# A nanobody against the helices and exposed strand of a DsrH/TusB protein

The site on this DsrH/TusB family sulfur relay protein from Kangiella poses a mixed chemical problem. Its helices present greasy and aromatic side chains with acids nearby, while a neighbouring strand offers backbone groups and serine hydroxyls. A binder has to cover the first surface and find hydrogen-bond partners for the second.

Target sequence: MKTLYILNNPQLFNQCSSAMNEEDALLLIENAVLLSDQLEPRPNYFVLEEDLIARGLNNNLEWQTKNYEGFVQLTLDCDKSVSWL

Starting nanobody: QVKLQQSGGGLVQPGGSLRLSCAASESFSNVFFMGWYRQAPGNQRELVATIMYTGKIIYADSVKGRFTISRDNAKNTVYLQMNNLEPGDTAVYYCNLFRQVSERNAEHYWGQGTQVTVSS

Folding the sequences together gives this model.
Amino acid sequence: MKTLYILNNPQLFNQCSSAMNEEDALLLIENAVLLSDQLEPRPNYFVLEEDLIARGLNNNLEWQTKNYEGFVQLTLDCDKSVSWL
Amino acid sequence: QVKLQQSGGGLVQPGGSLRLSCAASESFSNVFFMGWYRQAPGNQRELVATIMYTGKIIYADSVKGRFTISRDNAKNTVYLQMNNLEPGDTAVYYCNLFRQVSERNAEHYWGQGTQVTVSS
């Protein structure tokens, strides 16, 4: 089972990551995209491109990105979604 | 449990117009995105248009400039205005909503589908 974790609150990252299994996906949206400049990327970590652009962030640590269409597709590709808002 | 009730659709000639409606049983609070998909016989279901939580709208390339998605929050309804219809638009159209449904869960909800047929 692959679960999509949608995180918009950077303060909840530790709780969110503790709940994840290795096969699960993480998508940072809204203010949580700031974490992409603080934490090392992983193959299952994604950051929303539009929210990086809206905040003037350059993705210097080279996290994998998804645009809005990719966000929609992630929700369809995963068996379950949870939201850490 | 949100229920999505679709209306509209039908048979129309090429160049014609139709408007699809999708009424939700609950308000649009806690929605990540809502929109429309379509599926023609023998094909995969494809995204047509969606409204994101930011208010930004995404259209499939094949419908840009011809289709317009909108919503009326007071009526809990999302619409798809389809203009200049072509035979390639023939499909079953599905309303979709993806939202938070409990403390930590988010789920997709699908309407029942409505047939759109573009034919002479």

Numbering is sequential along each chain and follows no antibody scheme. All structures and binding effects here are computed, not measured. Each step modifies the baseline, the best design so far, and is carried forward only if it improves on it.

## CDR2 and the CDR3 strand pairing

We begin with K56→A and A106→I. K56 rests against target Y68, and A106 contacts target S81 and pairs with its backbone. Grafting both onto the starting design improves its predicted grip, giving a new baseline. A56 still meets Y68, while I106 extends over target V82 and S83. The added coverage plausibly helps, though the changes are not tested separately.

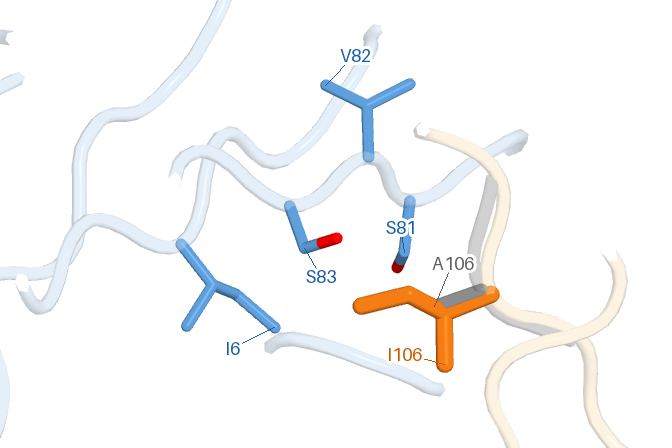
A106→I beside target I6, S81, V82 and S83, with the old side chain gray, the new one orange and target residues blue. Here and below, any dashes link polar atoms that lie close in one sampled model; a bond that most other predictions lack is treated as absent in the text.

Next come I58→W, at a contact with target Y68, and Q100→S, at a hydrogen bond to target S83. Predicted binding is essentially unaffected, so the baseline stays. W58 shifts to target E69 and S100 makes no lasting contact, suggesting that the old interactions are dispensable or compensated.

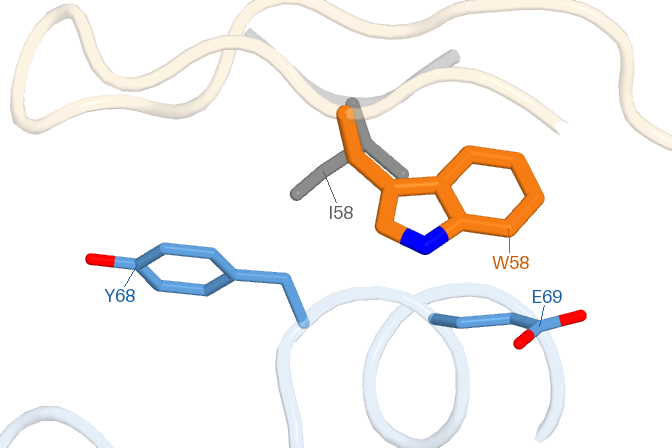
I58→W with target Y68 and E69.

R104→S and I106→M both face the strand, where R104 bonds to the backbone of target S83 and lies against W84, and I106 covers target S81 to S83. With these introduced, computed affinity falls. M106 keeps its contacts and S104 its backbone pairing, but the W84 contact and Q100's hydrogen bond disappear. Serine is probably too short to cover the indole.

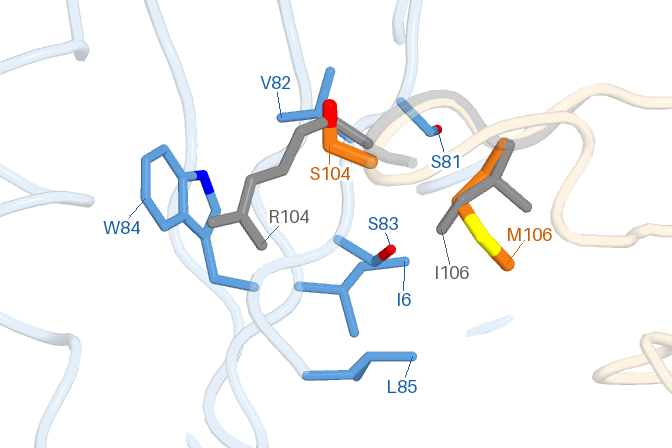
I106→M and R104→S along target S81 to L85.

Another step combines F32→L, Q100→L, E103→Q and H108→Y. F32 grazes target I6 and F71, Q100 bonds to target S83, E103 skims it, and H108 bonds to target T75. This form is predicted to perform far worse than the baseline. L100 finds target L85 and Q103's backbone bonds to S83, but Y108 retains only target L76, which W110 no longer contacts. Tyrosine may be unable to reproduce histidine's bonding geometry.

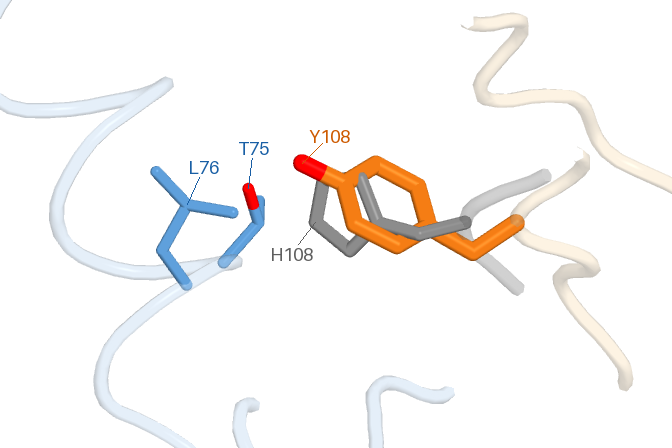
H108→Y with target T75 and L76.

## The helical face and its neighbours

Y53→E replaces a ring that contacts target E30 and F71 and bonds to D51; Q100→L again replaces the partner of target S83. Grafting them onto the baseline greatly loosens its modelled grip. No reliable binding geometry emerges, but a carboxylate beside two target acids would likely be repelled.

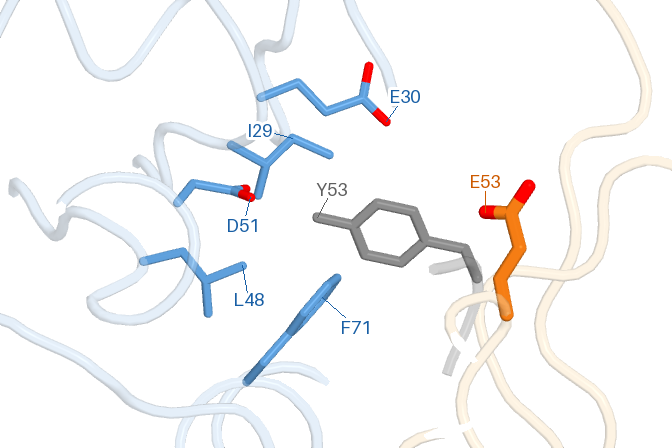
Y53→E among target I29, E30, L48, D51 and F71.

Now take F33→S, Y53→W, R104→H and N105→Y. F33 covers target V72 and T75, Y53 bonds to target D51, R104 lies against target W84, and N105 brushes the strand. Predicted binding suffers badly. H104 preserves the arginine's contacts, Y105 gains target V82, and W53 bonds to target E30 instead of D51. S33 loses its hold on the helix, a plausible cost.

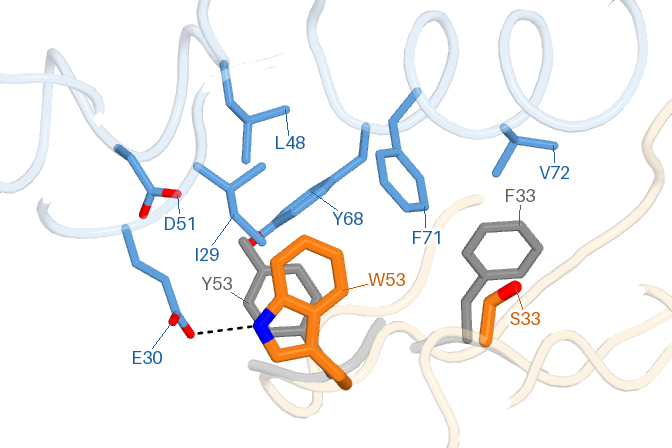
Y53→W and F33→S near target E30, D51, F71 and V72.

R104→H returns alongside H108→N, altering the residues at target W84 and T75, respectively. With this pair introduced, expected affinity drops. H104 again keeps its contacts, whereas N108 lets go of target T75 and L76, and I106 loses its backbone bond to target S81. That points toward position 108.

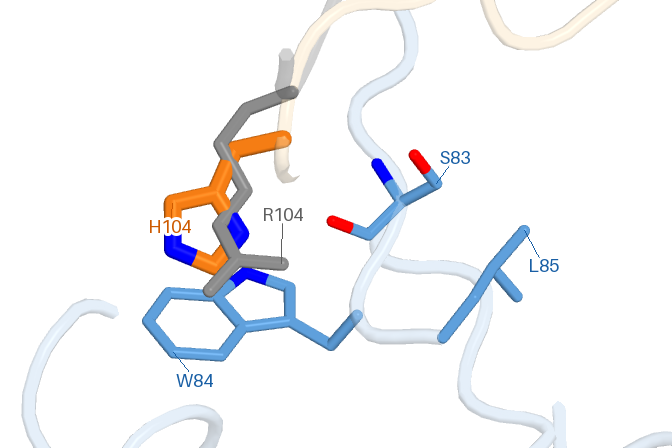
R104→H beside target S83, W84 and L85.

F33→L, A56→G, I58→F and I106→V come together. F33 covers target V72 and T75, A56 and I58 meet target Y68, and I106 lies along the strand. This form fares far worse than the baseline in the prediction. The complex is too uncertain to assign a cause, although most of these changes remove hydrophobic bulk.

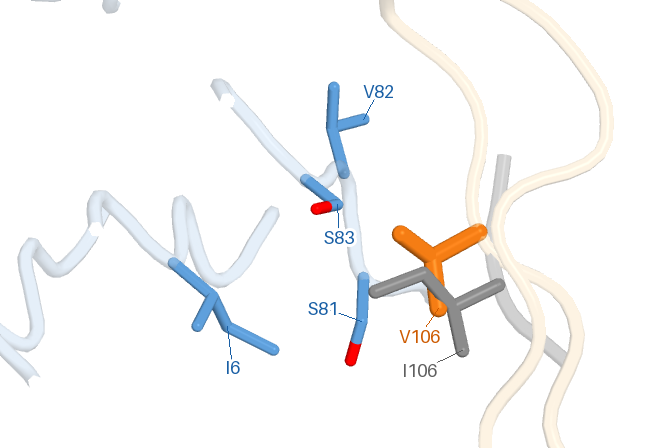
I106→V with target I6, S81, V82 and S83.

## Where helix meets strand

Y59→N alters a residue with no stable target contact, while F98→L alters a ring bridging target I6, T75 and S81. Grafting these onto the baseline sharply weakens its predicted grip. N59 stays uninvolved, L98 reaches only T75, and binder residues 104, 106 and 108 lose bonds to the target backbone. The ring probably helps seat CDR3.

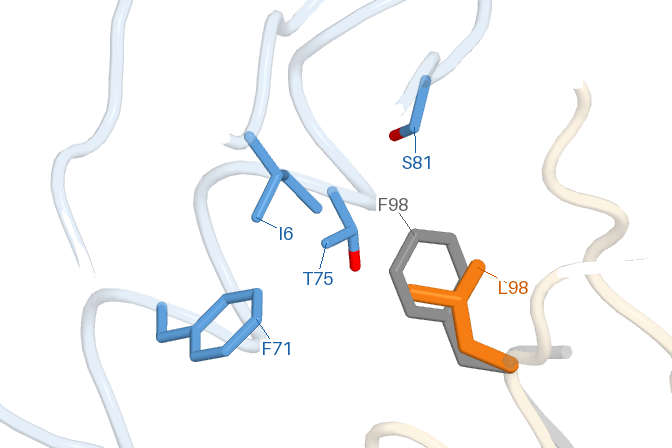
F98→L with target I6, F71, T75 and S81.

For N105→M and I106→T, where N105 brushes the strand and I106 covers target S81 to S83, computed binding is about the same, and the baseline stands. M105 remains peripheral. T106 gives up target V82 but bonds to S83, perhaps exchanging packing for a comparable polar interaction.

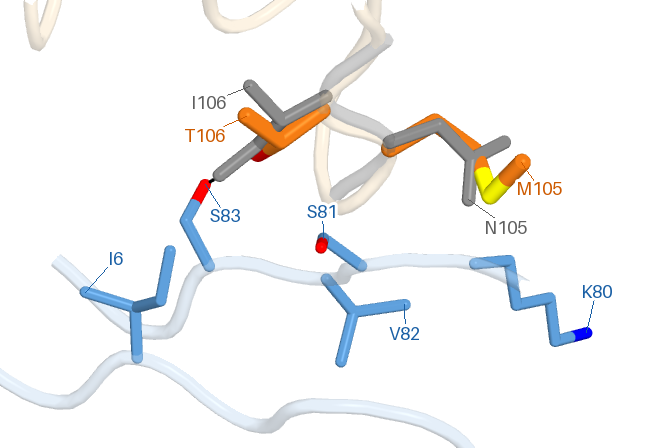
I106→T and N105→M along target K80 to S83.

The changes F33→L, A56→I, F98→L and R104→K involve contacts with target V72, Y68, I6 and W84, respectively. With them introduced, predicted affinity falls steeply. I56 and K104 still reach Y68 and W84, but each leucine holds only target T75, and Y53 and T54 lose their hydrogen bonds. Leucine seems a poor substitute for these broad rings.

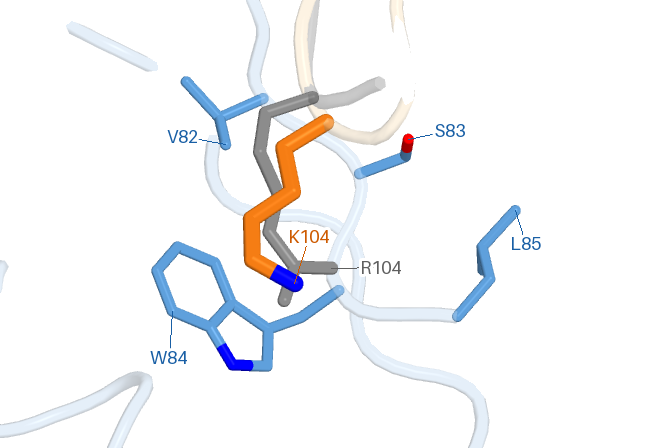
R104→K beside target V82 to L85.

F33→L appears again with I58→H, Y59→L and R104→Y. F33 lies on the target helix, I58 meets target Y68, Y59 has no regular partner, and R104 contacts target W84. This form is expected to perform far worse than the baseline. Its placement is unresolved, so the loss of the F33 ring is only a suspect.

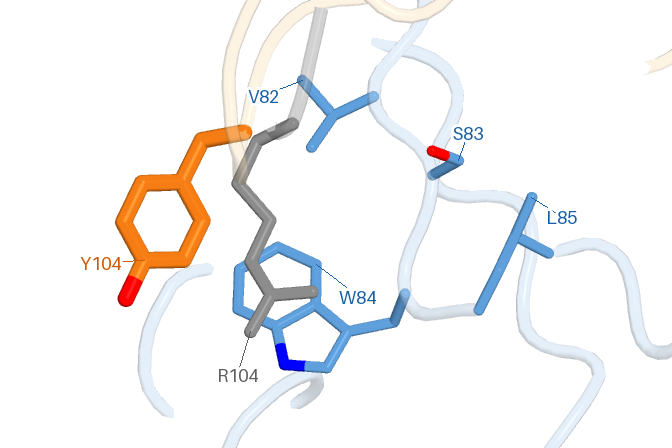
R104→Y beside target V82 to L85.

## Across the three CDRs

T50→W, M52→G, Y53→R and Q100→E fall mostly in CDR2. T50 grazes target V72, M52 spans target Y68, F71 and V72, Y53 bonds to target D51, and Q100 to target S83. Grafting the set onto the baseline greatly loosens its predicted grip. The model offers no dependable complex; removing both the methionine and the tyrosine plausibly strips away too much packing.

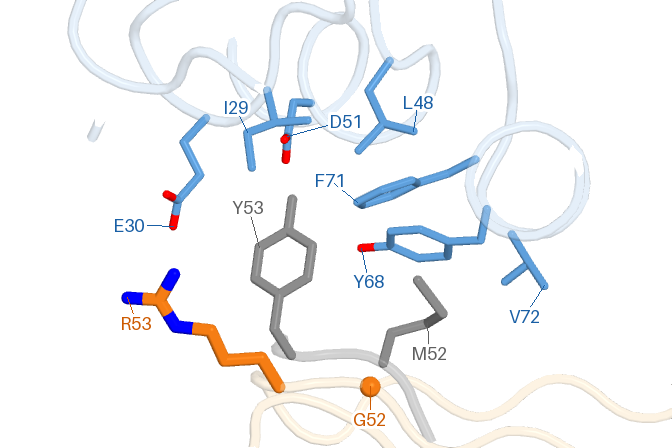
Y53→R and M52→G, laid onto the earlier design's pose, near target E30, D51, Y68, F71 and V72.

Consider A56→G, F98→Y, E103→D and I106→L. A56 meets target Y68, F98 bridges helix and strand, and E103 and I106 face target S83. Modelled binding suffers. Y98 adds a bond to target S81, and D103 and L106 keep their contacts, while G56 only skims Y68 and W110 loses target L76. These modest shifts identify no clear cause.

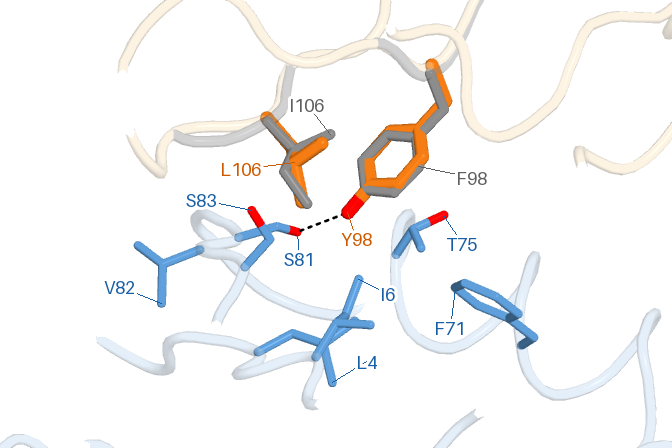
I106→L and F98→Y with target I6, T75 and S81 to S83.

S29→E, N30→G and F32→L in CDR1 accompany R104→H. S29 and N30 have no lasting target contacts, F32 grazes target I6, I29, F71 and L85, and R104 lies against target W84. With these introduced, predicted affinity rises, and this becomes the baseline. E29 and G30 remain uninvolved, L32 settles against I6 and L85, and F33 gains F71. H104 keeps its contacts, although I106 loses its backbone bond. CDR1 may fit better, but F32→L and R104→H also appeared in weaker designs, and neither is isolated.

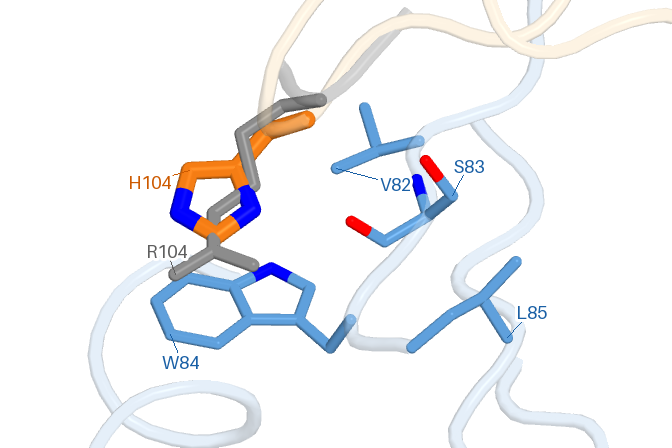
R104→H with target V82, S83, W84 and L85.

Then come I58→H, E103→R, N105→T and I106→D. I58 meets target Y68, E103 and N105 skim the strand, and I106 covers target S81 to S83. This form is predicted to perform far worse than the new baseline. H58 turns to target E69, and D106 bonds to S81 and S83 but leaves V82. Since threonine was tolerated here, the cost may lie in desolvating a charge.

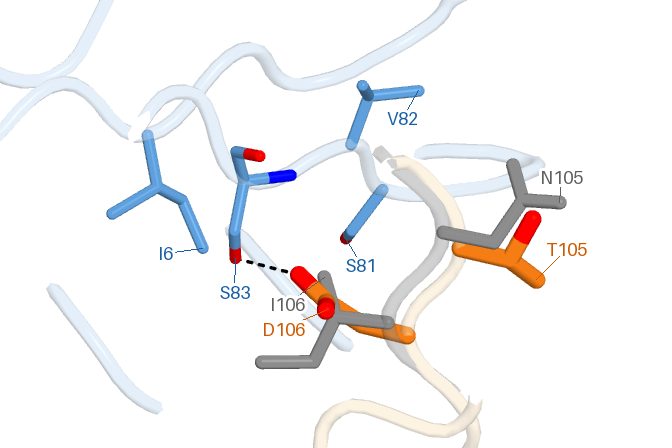
I106→D and N105→T with target I6 and S81 to S83.

F33→Y, Y53→F, S102→T and H104→F are tried together. F33 covers target F71, V72 and T75, Y53 bonds to target D51, S102 brushes target S83, and H104 contacts target W84. Grafting them onto the baseline severely weakens its computed grip. F104 retains W84 and Y33 bonds to T75, but Y33 loses F71 and F53 cannot bond to D51. The position of the hydroxyl may matter as much as the rings.

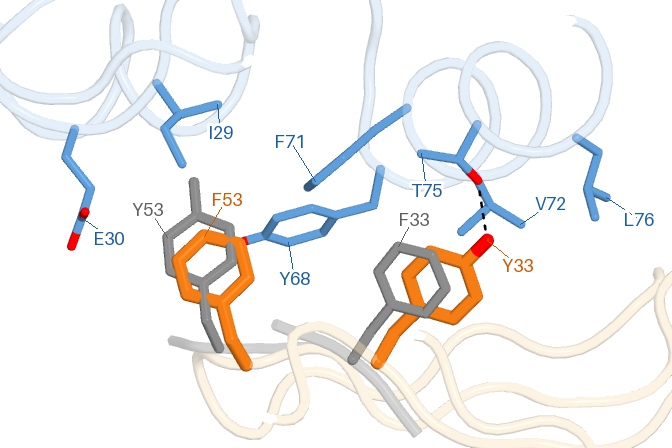
Y53→F and F33→Y near target E30, F71, V72 and T75.

With F98→S and S102→A, where F98 bridges target I6, T75 and S81 and S102 grazes target S83, predicted binding suffers greatly. S98 only brushes target L76, A102 makes no stable contact, and Y53 loses its bond to target D51. As with leucine, removing the ring probably leaves the junction underfilled.

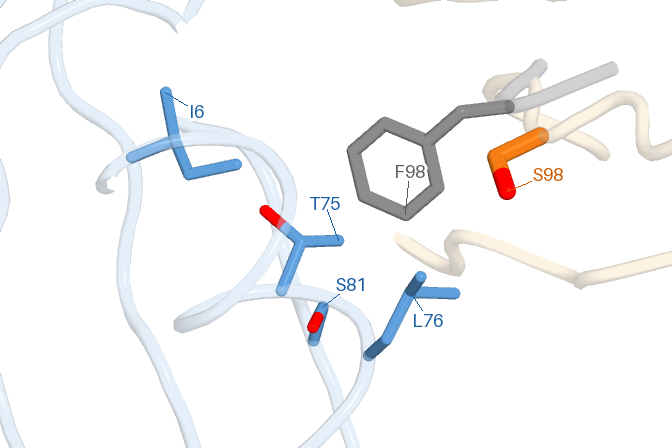
F98→S with target I6, T75, L76 and S81.

## The interface as a whole

The best design carries S29→E, N30→G, F32→L, K56→A, R104→H and A106→I. It is predicted to bind far better than the start, with a confidently modelled interface.

Final sequence: QVKLQQSGGGLVQPGGSLRLSCAASESFEGVLFMGWYRQAPGNQRELVATIMYTGAIIYADSVKGRFTISRDNAKNTVYLQMNNLEPGDTAVYYCNLFRQVSEHNIEHYWGQGTQVTVSS

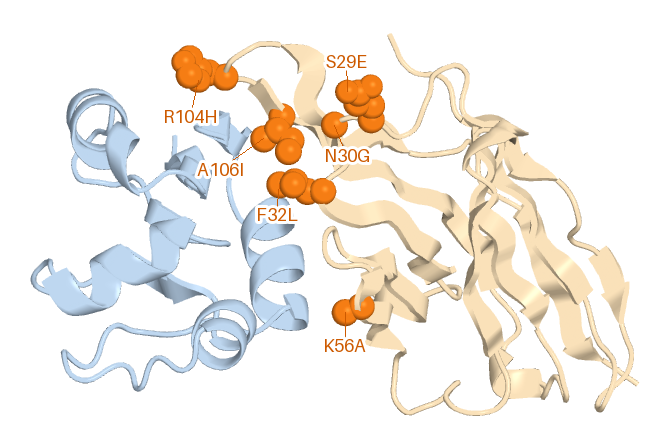
The final complex, with the target pale blue, the binder pale orange and side chains that differ from the start as orange spheres.

Although changes were always tested in combination, the predictions favor phenylalanine at binder positions 33 and 98, covering the helix and its junction with the strand. They favor M52 across target Y68, F71 and V72, Y53 bonding to target D51, and H108 bonding to target T75. Leucine at 32 fits against target I6 and L85, while Y37 and W110 cover target L76.

Along the strand, they favor backbone pairing with target S83, a side chain at 104 that reaches target W84, such as histidine or arginine, and an uncharged, branched residue at 106, such as isoleucine or threonine. They argue against shrinking 33, 52 or 98, placing acids at 53 or 106, and trading broad packing for extra hydrogen bonds.